Antibody Mutations at the Surface of a Pseudomonas DUF1652 Protein

The target was a DUF1652 domain-containing protein from Pseudomonas: MEIPYPLFKELVEDEFQGMSCHCALNQDRTATLAFRLNDPKRTAYEIPAIDFASASYWDLSLLIIDLRNHLEAVEAHASLRLSA

The starting antibody Fv, numbered sequentially along each chain, was: VH: DVQLQESGPSLVKPSQTLSLTCSVTGDSILKGAWSWIRKFPGNRLEYMGYVFYKDIIDYNPSLKSRISITRDTSKNQYYLDLNSVTTEDTATYYCANAAGIYWGQGTLVTVSA VL: DIVLTQSPATLSVTPGNSVSLSCRASQSISNRLHWYQQKSHESPRLLIKYASQSLSGIPSRFSGSGSGTDFTLSINSVETEDFGMYFCQQTRSNDLTFGGGTKLEIK

All structures and binding effects described here were predicted by computer, not measured.

The first mutant carried heavy-chain Y102P in CDR-H3, where Tyr102 only grazed target Ile65. Predicted affinity was essentially unchanged, and the starting design remained the current lead. Proline made no lasting contact, and neighboring Ile101 lost touch with target Ile65, so this edge of the loop seemed to contribute little.

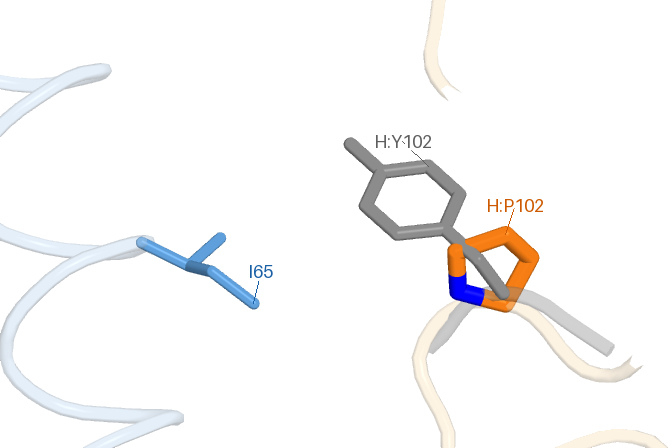
Heavy-chain Y102P near target Ile65, with the old side chain gray, the new one orange and target residues blue. In every panel, a dashed line is a polar contact in that particular model; the description keeps to bonds found in a majority of the models.

Heavy-chain G32L replaced a CDR-H1 glycine that had scant contact with target Ser61. This mutant ranked better and became the current lead. Leucine lay against target Ser61, Ile64 and Ile65, and heavy-chain Lys31 gained a salt bridge to target Glu15. The new side chain probably covered a hydrophobic stretch of helix that glycine had left exposed.

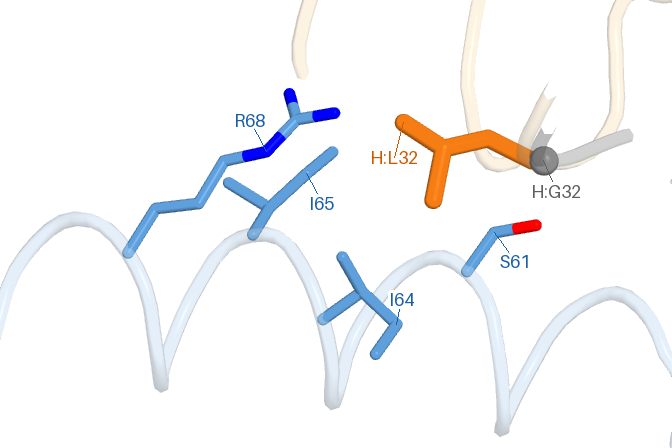
Heavy-chain G32L with target Ser61, Ile64, Ile65 and Arg68.

Heavy-chain Y50K changed a CDR-H2 tyrosine resting against target Tyr57. The prediction came out level, and the mutation was dropped. Lysine kept the contact, perhaps because its long aliphatic stem could stand in for the ring. Hydrogen bonds from light-chain Arg32 to target Ser54 and light-chain Thr91 to target Asp59 disappeared without evident cost.

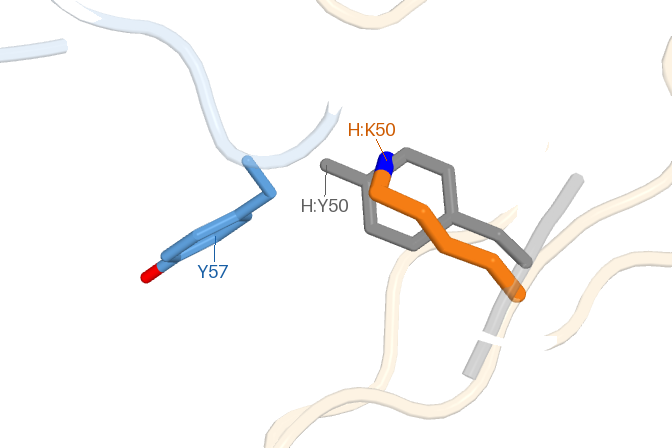
Heavy-chain Y50K beside target Tyr57.

The next mutant combined heavy-chain I101L with light-chain R32Y and S93T. Ile101 had touched target Ile65, Arg32 had hydrogen-bonded to target Ser54 and formed a salt bridge with target Asp59, and Ser93 had brushed target Ser56. The modelled interaction got stronger, and all three mutations entered the current lead. Leu101 and Thr93 behaved like their predecessors, while Tyr32 gave up the polar bonds and leaned against target Asp59. Nearby, light-chain Asn94 settled against target Ser56. No single mutation could be credited, but the salt bridge was apparently dispensable.

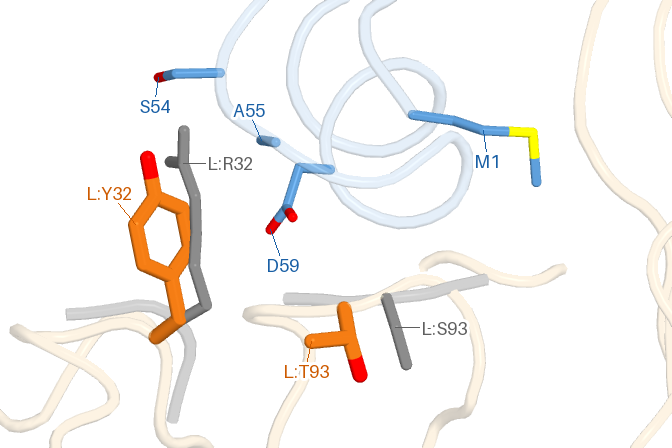
Light-chain R32Y and S93T with target Met1, Ser54, Ala55 and Asp59.

Heavy-chain D27E and A99M were then tested with light-chain K49I. Asp27 had formed a salt bridge with target Arg68, Ala99 had touched target Leu62, and the framework residue Lys49 had touched Leu62 while pairing with target Asp66. Predicted affinity fell sharply, so none was kept. Glu27 preserved its salt bridge and Met99 reached target Ile65 as well, but Ile49 could not pair with Asp66. Heavy-chain Lys31 also lost its salt bridges to target Asp14 and Glu15. Lost charge pairing or crowding by methionine could have been responsible, though the effects were not separated.

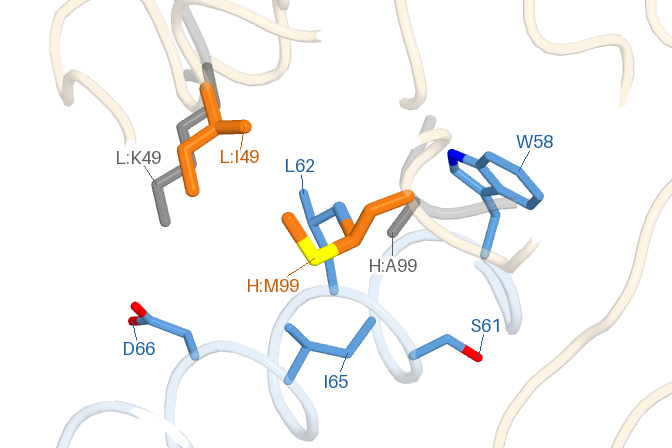
Heavy-chain A99M and light-chain K49I with target Trp58, Ser61, Leu62, Ile65 and Asp66.

Light-chain Y32K altered the CDR-L1 tyrosine lying against target Asp59. It ranked about the same, and tyrosine stayed. Lysine restored a salt bridge to Asp59 and a hydrogen bond to the backbone of target Ser54. Such bonds may only have repaid the cost of taking charged groups out of water.

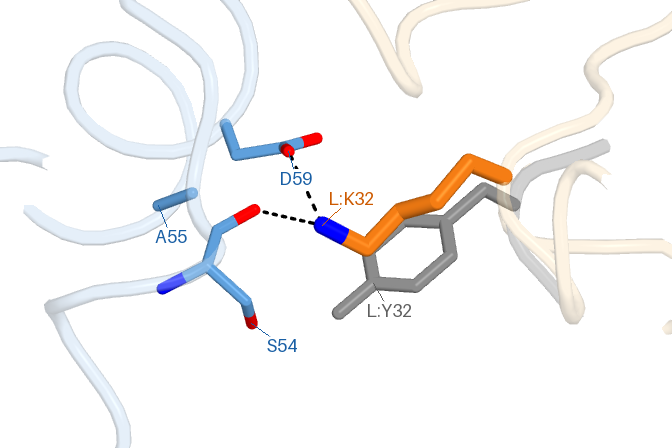
Light-chain Y32K with target Ser54, Ala55 and Asp59.

Heavy-chain A33L changed a CDR-H1 alanine whose contact was a hydrogen bond from its backbone to target Ser61. The mutant came out ahead in the prediction and took over as the current lead. Leucine kept that bond and added contacts with target Tyr57 and Trp58, although heavy-chain Ala98 lost touch with Trp58. A larger aliphatic group likely filled the space beside these aromatic rings more completely.

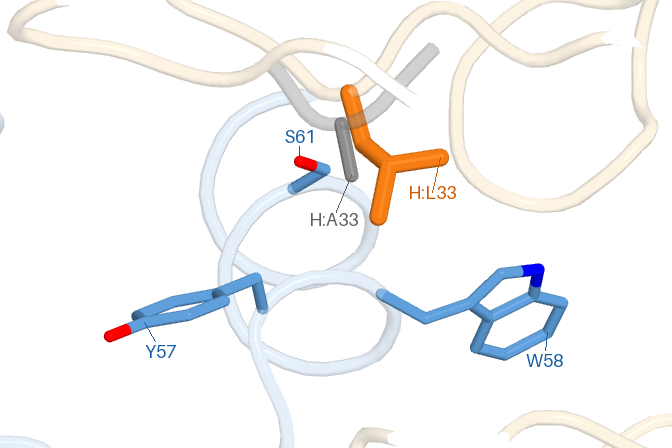
Heavy-chain A33L with target Tyr57, Trp58 and Ser61.

Heavy-chain L33A and D58N came next, together with light-chain L96V. Leu33 had touched target Tyr57 and Trp58, Asp58 had no stable target contact, and Leu96 had rested on target Trp58. The combination ranked worse and was discarded. Ala33 retained only its backbone bond, Asn58 stayed clear of the target, and Val96 still met Trp58. Undoing the preceding gain was the simplest explanation, but the other mutations might have contributed.

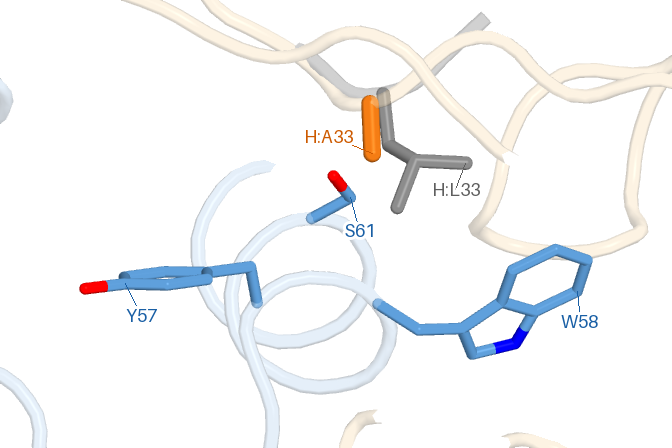
Heavy-chain L33A with target Tyr57, Trp58 and Ser61.

Light-chain T91I replaced a CDR-L3 threonine that touched target Trp58, hydrogen-bonded to target Asp59 and used its backbone to bond to target Ser56. The modelled interaction became much weaker, and threonine was retained. Isoleucine kept only the Trp58 contact, and light-chain Asn94 lost touch with Ser56. The Asp59 bond had vanished harmlessly in heavy-chain Y50K, so the missing hydroxyl was probably not the whole story. Extra bulk may also have displaced the loop from this polar site.

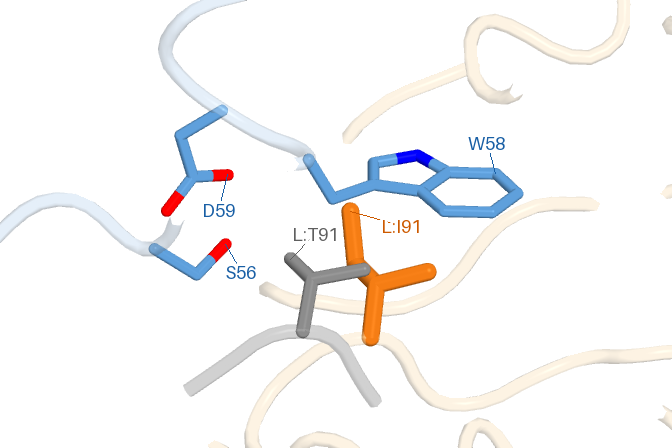
Light-chain T91I with target Ser56, Trp58 and Asp59.

Light-chain R92K exchanged the adjacent arginine, which had no persistent contact with the target. Predicted affinity held steady, and the current lead stood. Lysine made no lasting contact either, as might be expected of a charge-conserving swap outside the main interface.

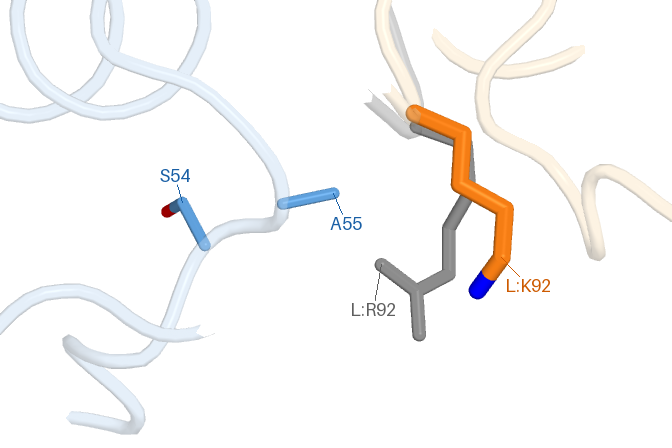
Light-chain R92K near target Ser54 and Ala55.

Light-chain N94Y changed a CDR-L3 asparagine that touched target Ser56 and Tyr57 and hydrogen-bonded to the Tyr57 backbone. This mutant came out behind in the prediction and was set aside. Tyrosine traded those contacts for one with target Met1, and light-chain Thr91 lost its backbone bond to Ser56. The ring was probably too large to approach the target backbone as the short amide had.

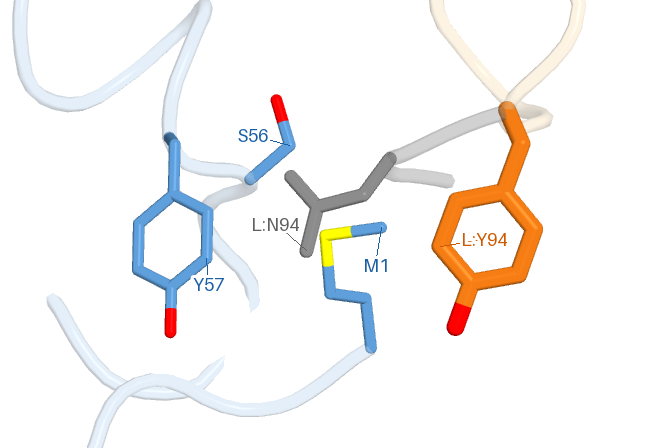
Light-chain N94Y with target Met1, Ser56 and Tyr57.

Heavy-chain K31Y replaced a CDR-H1 lysine lying along target Leu11, Asp14 and Glu15, with a hydrogen bond to the Asp14 backbone and a salt bridge to Glu15. The ranking hardly moved, so lysine stayed. Tyrosine covered the same residues without either polar bond, suggesting that surface contact could substitute for charge here.

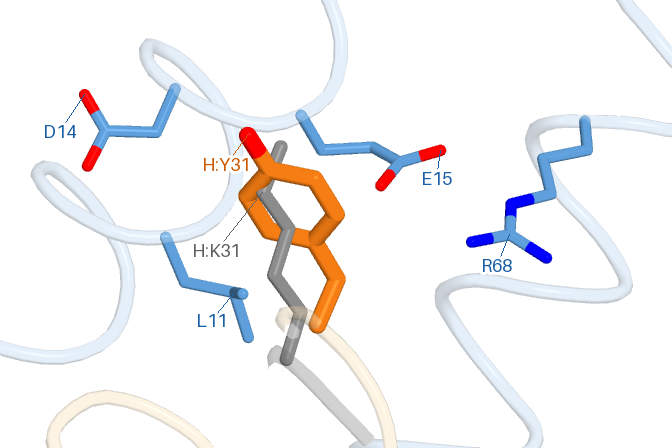
Heavy-chain K31Y with target Leu11, Asp14, Glu15 and Arg68.

Heavy-chain L32G removed the side chain that met target Ser61, Ile64 and Ile65. Predicted affinity fell steeply, and leucine was kept. Glycine made no stable contact, and heavy-chain Leu33 lost both its hold on target Trp58 and its backbone bond to Ser61. Leu32 thus appeared to position its neighbor as well as cover the helix.

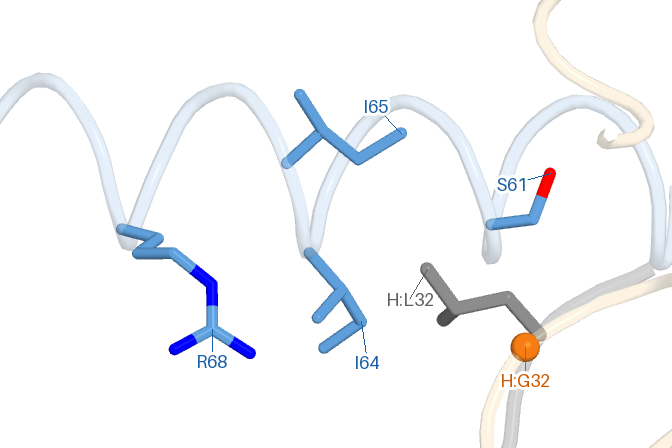
Heavy-chain L32G with target Ser61, Ile64, Ile65 and Arg68.

Heavy-chain K31R again changed the lysine beside target Leu11, Asp14 and Glu15. The modelled interaction was about as strong as before, and the mutation was not adopted. Arginine kept the surface contacts and the Glu15 salt bridge but lacked the backbone bond. Like tyrosine, it was presumably long enough to cover the same patch.

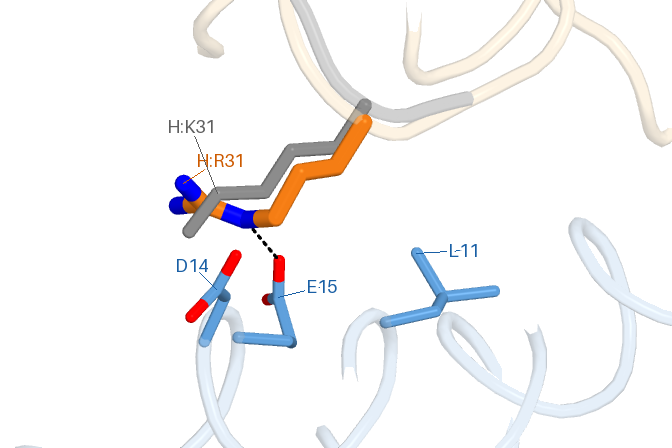
Heavy-chain K31R with target Leu11, Asp14 and Glu15.

Heavy-chain D27E, now on its own, lengthened the CDR-H1 acid paired with target Arg68. It drew level in the prediction, leaving the current lead in place. Glutamate maintained the salt bridge, so either length seemed to serve. This made heavy-chain A99M and light-chain K49I the likelier sources of the earlier loss.

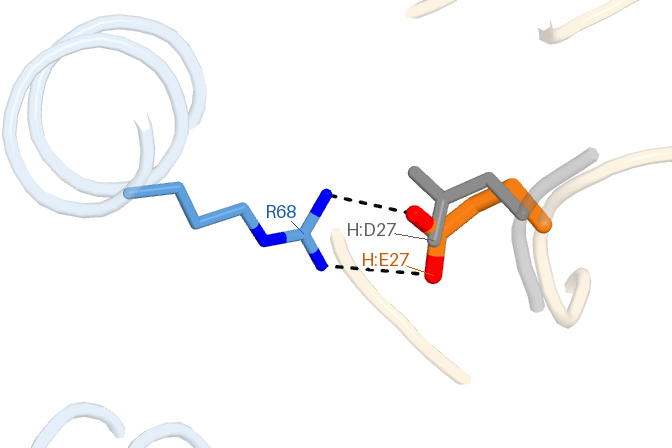
Heavy-chain D27E beside target Arg68.

Light-chain Y50R replaced a CDR-L2 tyrosine that touched target Asp59 and Leu62 and hydrogen-bonded to Asp59. Predicted affinity neither rose nor fell appreciably, and tyrosine remained. Arginine kept the Leu62 contact but left Asp59 for a salt bridge with target Asp66, plausibly an even exchange.

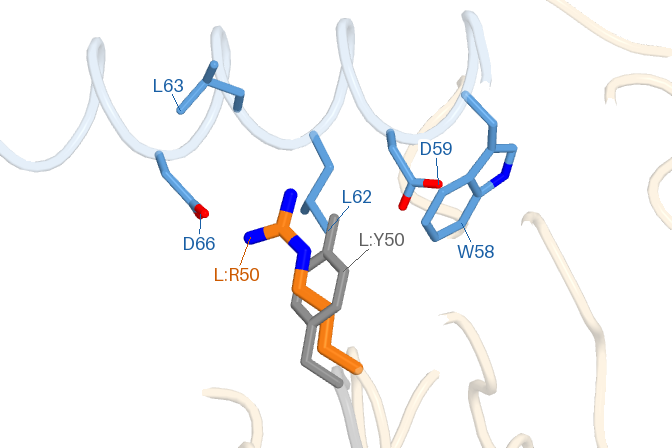
Light-chain Y50R with target Trp58, Asp59, Leu62, Leu63 and Asp66.

Heavy-chain K31Y, N97Y and A98T were made together. Lys31 had engaged target Leu11, Asp14 and Glu15, while in CDR-H3 Asn97 had skimmed target Ile65 and Ala98 had touched target Ser61. The mutant ranked worse and was not carried forward. Tyr97 met Ile65 and hydrogen-bonded to target Arg68, Thr98 touched Ser61 and Ile65, and Tyr31 retained only Asp14. Since K31Y alone had been neutral, the enlarged CDR-H3 residues may have disturbed the fit of CDR-H1, though the new contacts did not themselves explain the loss.

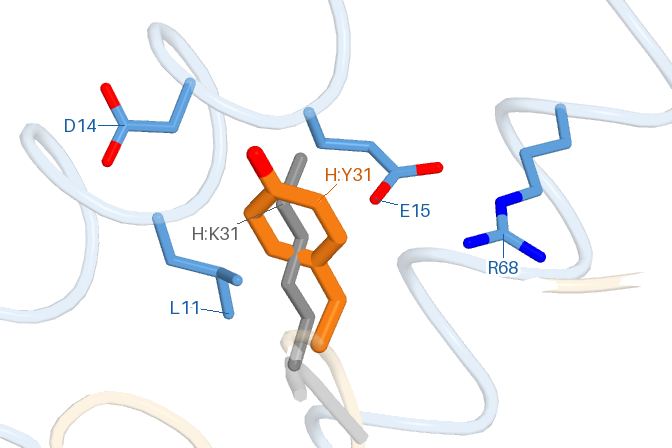
Heavy-chain K31Y with target Leu11, Asp14, Glu15 and Arg68.

The best design overall carried heavy-chain G32L, A33L and I101L with light-chain R32Y and S93T. It ranked far better than the start, with moderate confidence in its predicted interface.

Its sequence was: VH: DVQLQESGPSLVKPSQTLSLTCSVTGDSILKLLWSWIRKFPGNRLEYMGYVFYKDIIDYNPSLKSRISITRDTSKNQYYLDLNSVTTEDTATYYCANAAGLYWGQGTLVTVSA VL: DIVLTQSPATLSVTPGNSVSLSCRASQSISNYLHWYQQKSHESPRLLIKYASQSLSGIPSRFSGSGSGTDFTLSINSVETEDFGMYFCQQTRTNDLTFGGGTKLEIK

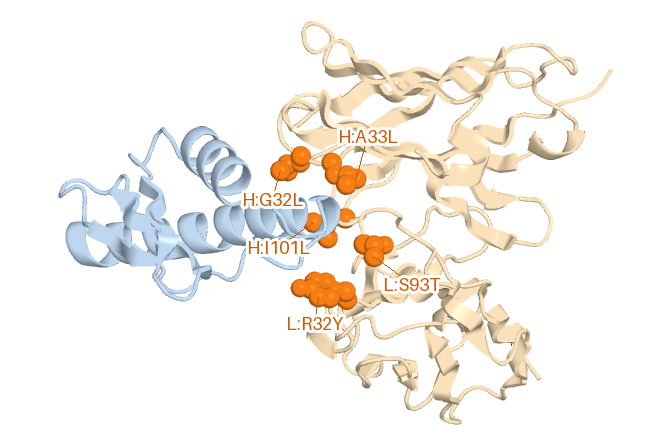
The final complex, with the target pale blue, the binder pale orange and side chains differing from the start as orange spheres.

The predictions favored hydrophobic coverage of the target helix running from Tyr57 to Ile65. Leucine at heavy-chain 32 suited target Ser61, Ile64 and Ile65, and leucine at heavy-chain 33 suited target Tyr57 and Trp58. Near target Ser56 and Asp59 and the Tyr57 backbone, they favored small polar residues, namely light-chain Thr91 and Asn94. Heavy-chain 31 and 50 and light-chain 32 and 50 accepted aromatic or long basic side chains, and heavy-chain 27 accepted either acid opposite target Arg68.

The changes to avoid, by these predictions, were shrinking the CDR-H1 leucines and putting bulkier, less polar residues at light-chain 91 or 94. Enlarging heavy-chain 97 to 99 and removing the light-chain Lys49 pairing with target Asp66 were also suspect, though tested only in combinations. New salt bridges brought no clear predicted gain in themselves, whereas well-placed nonpolar side chains did.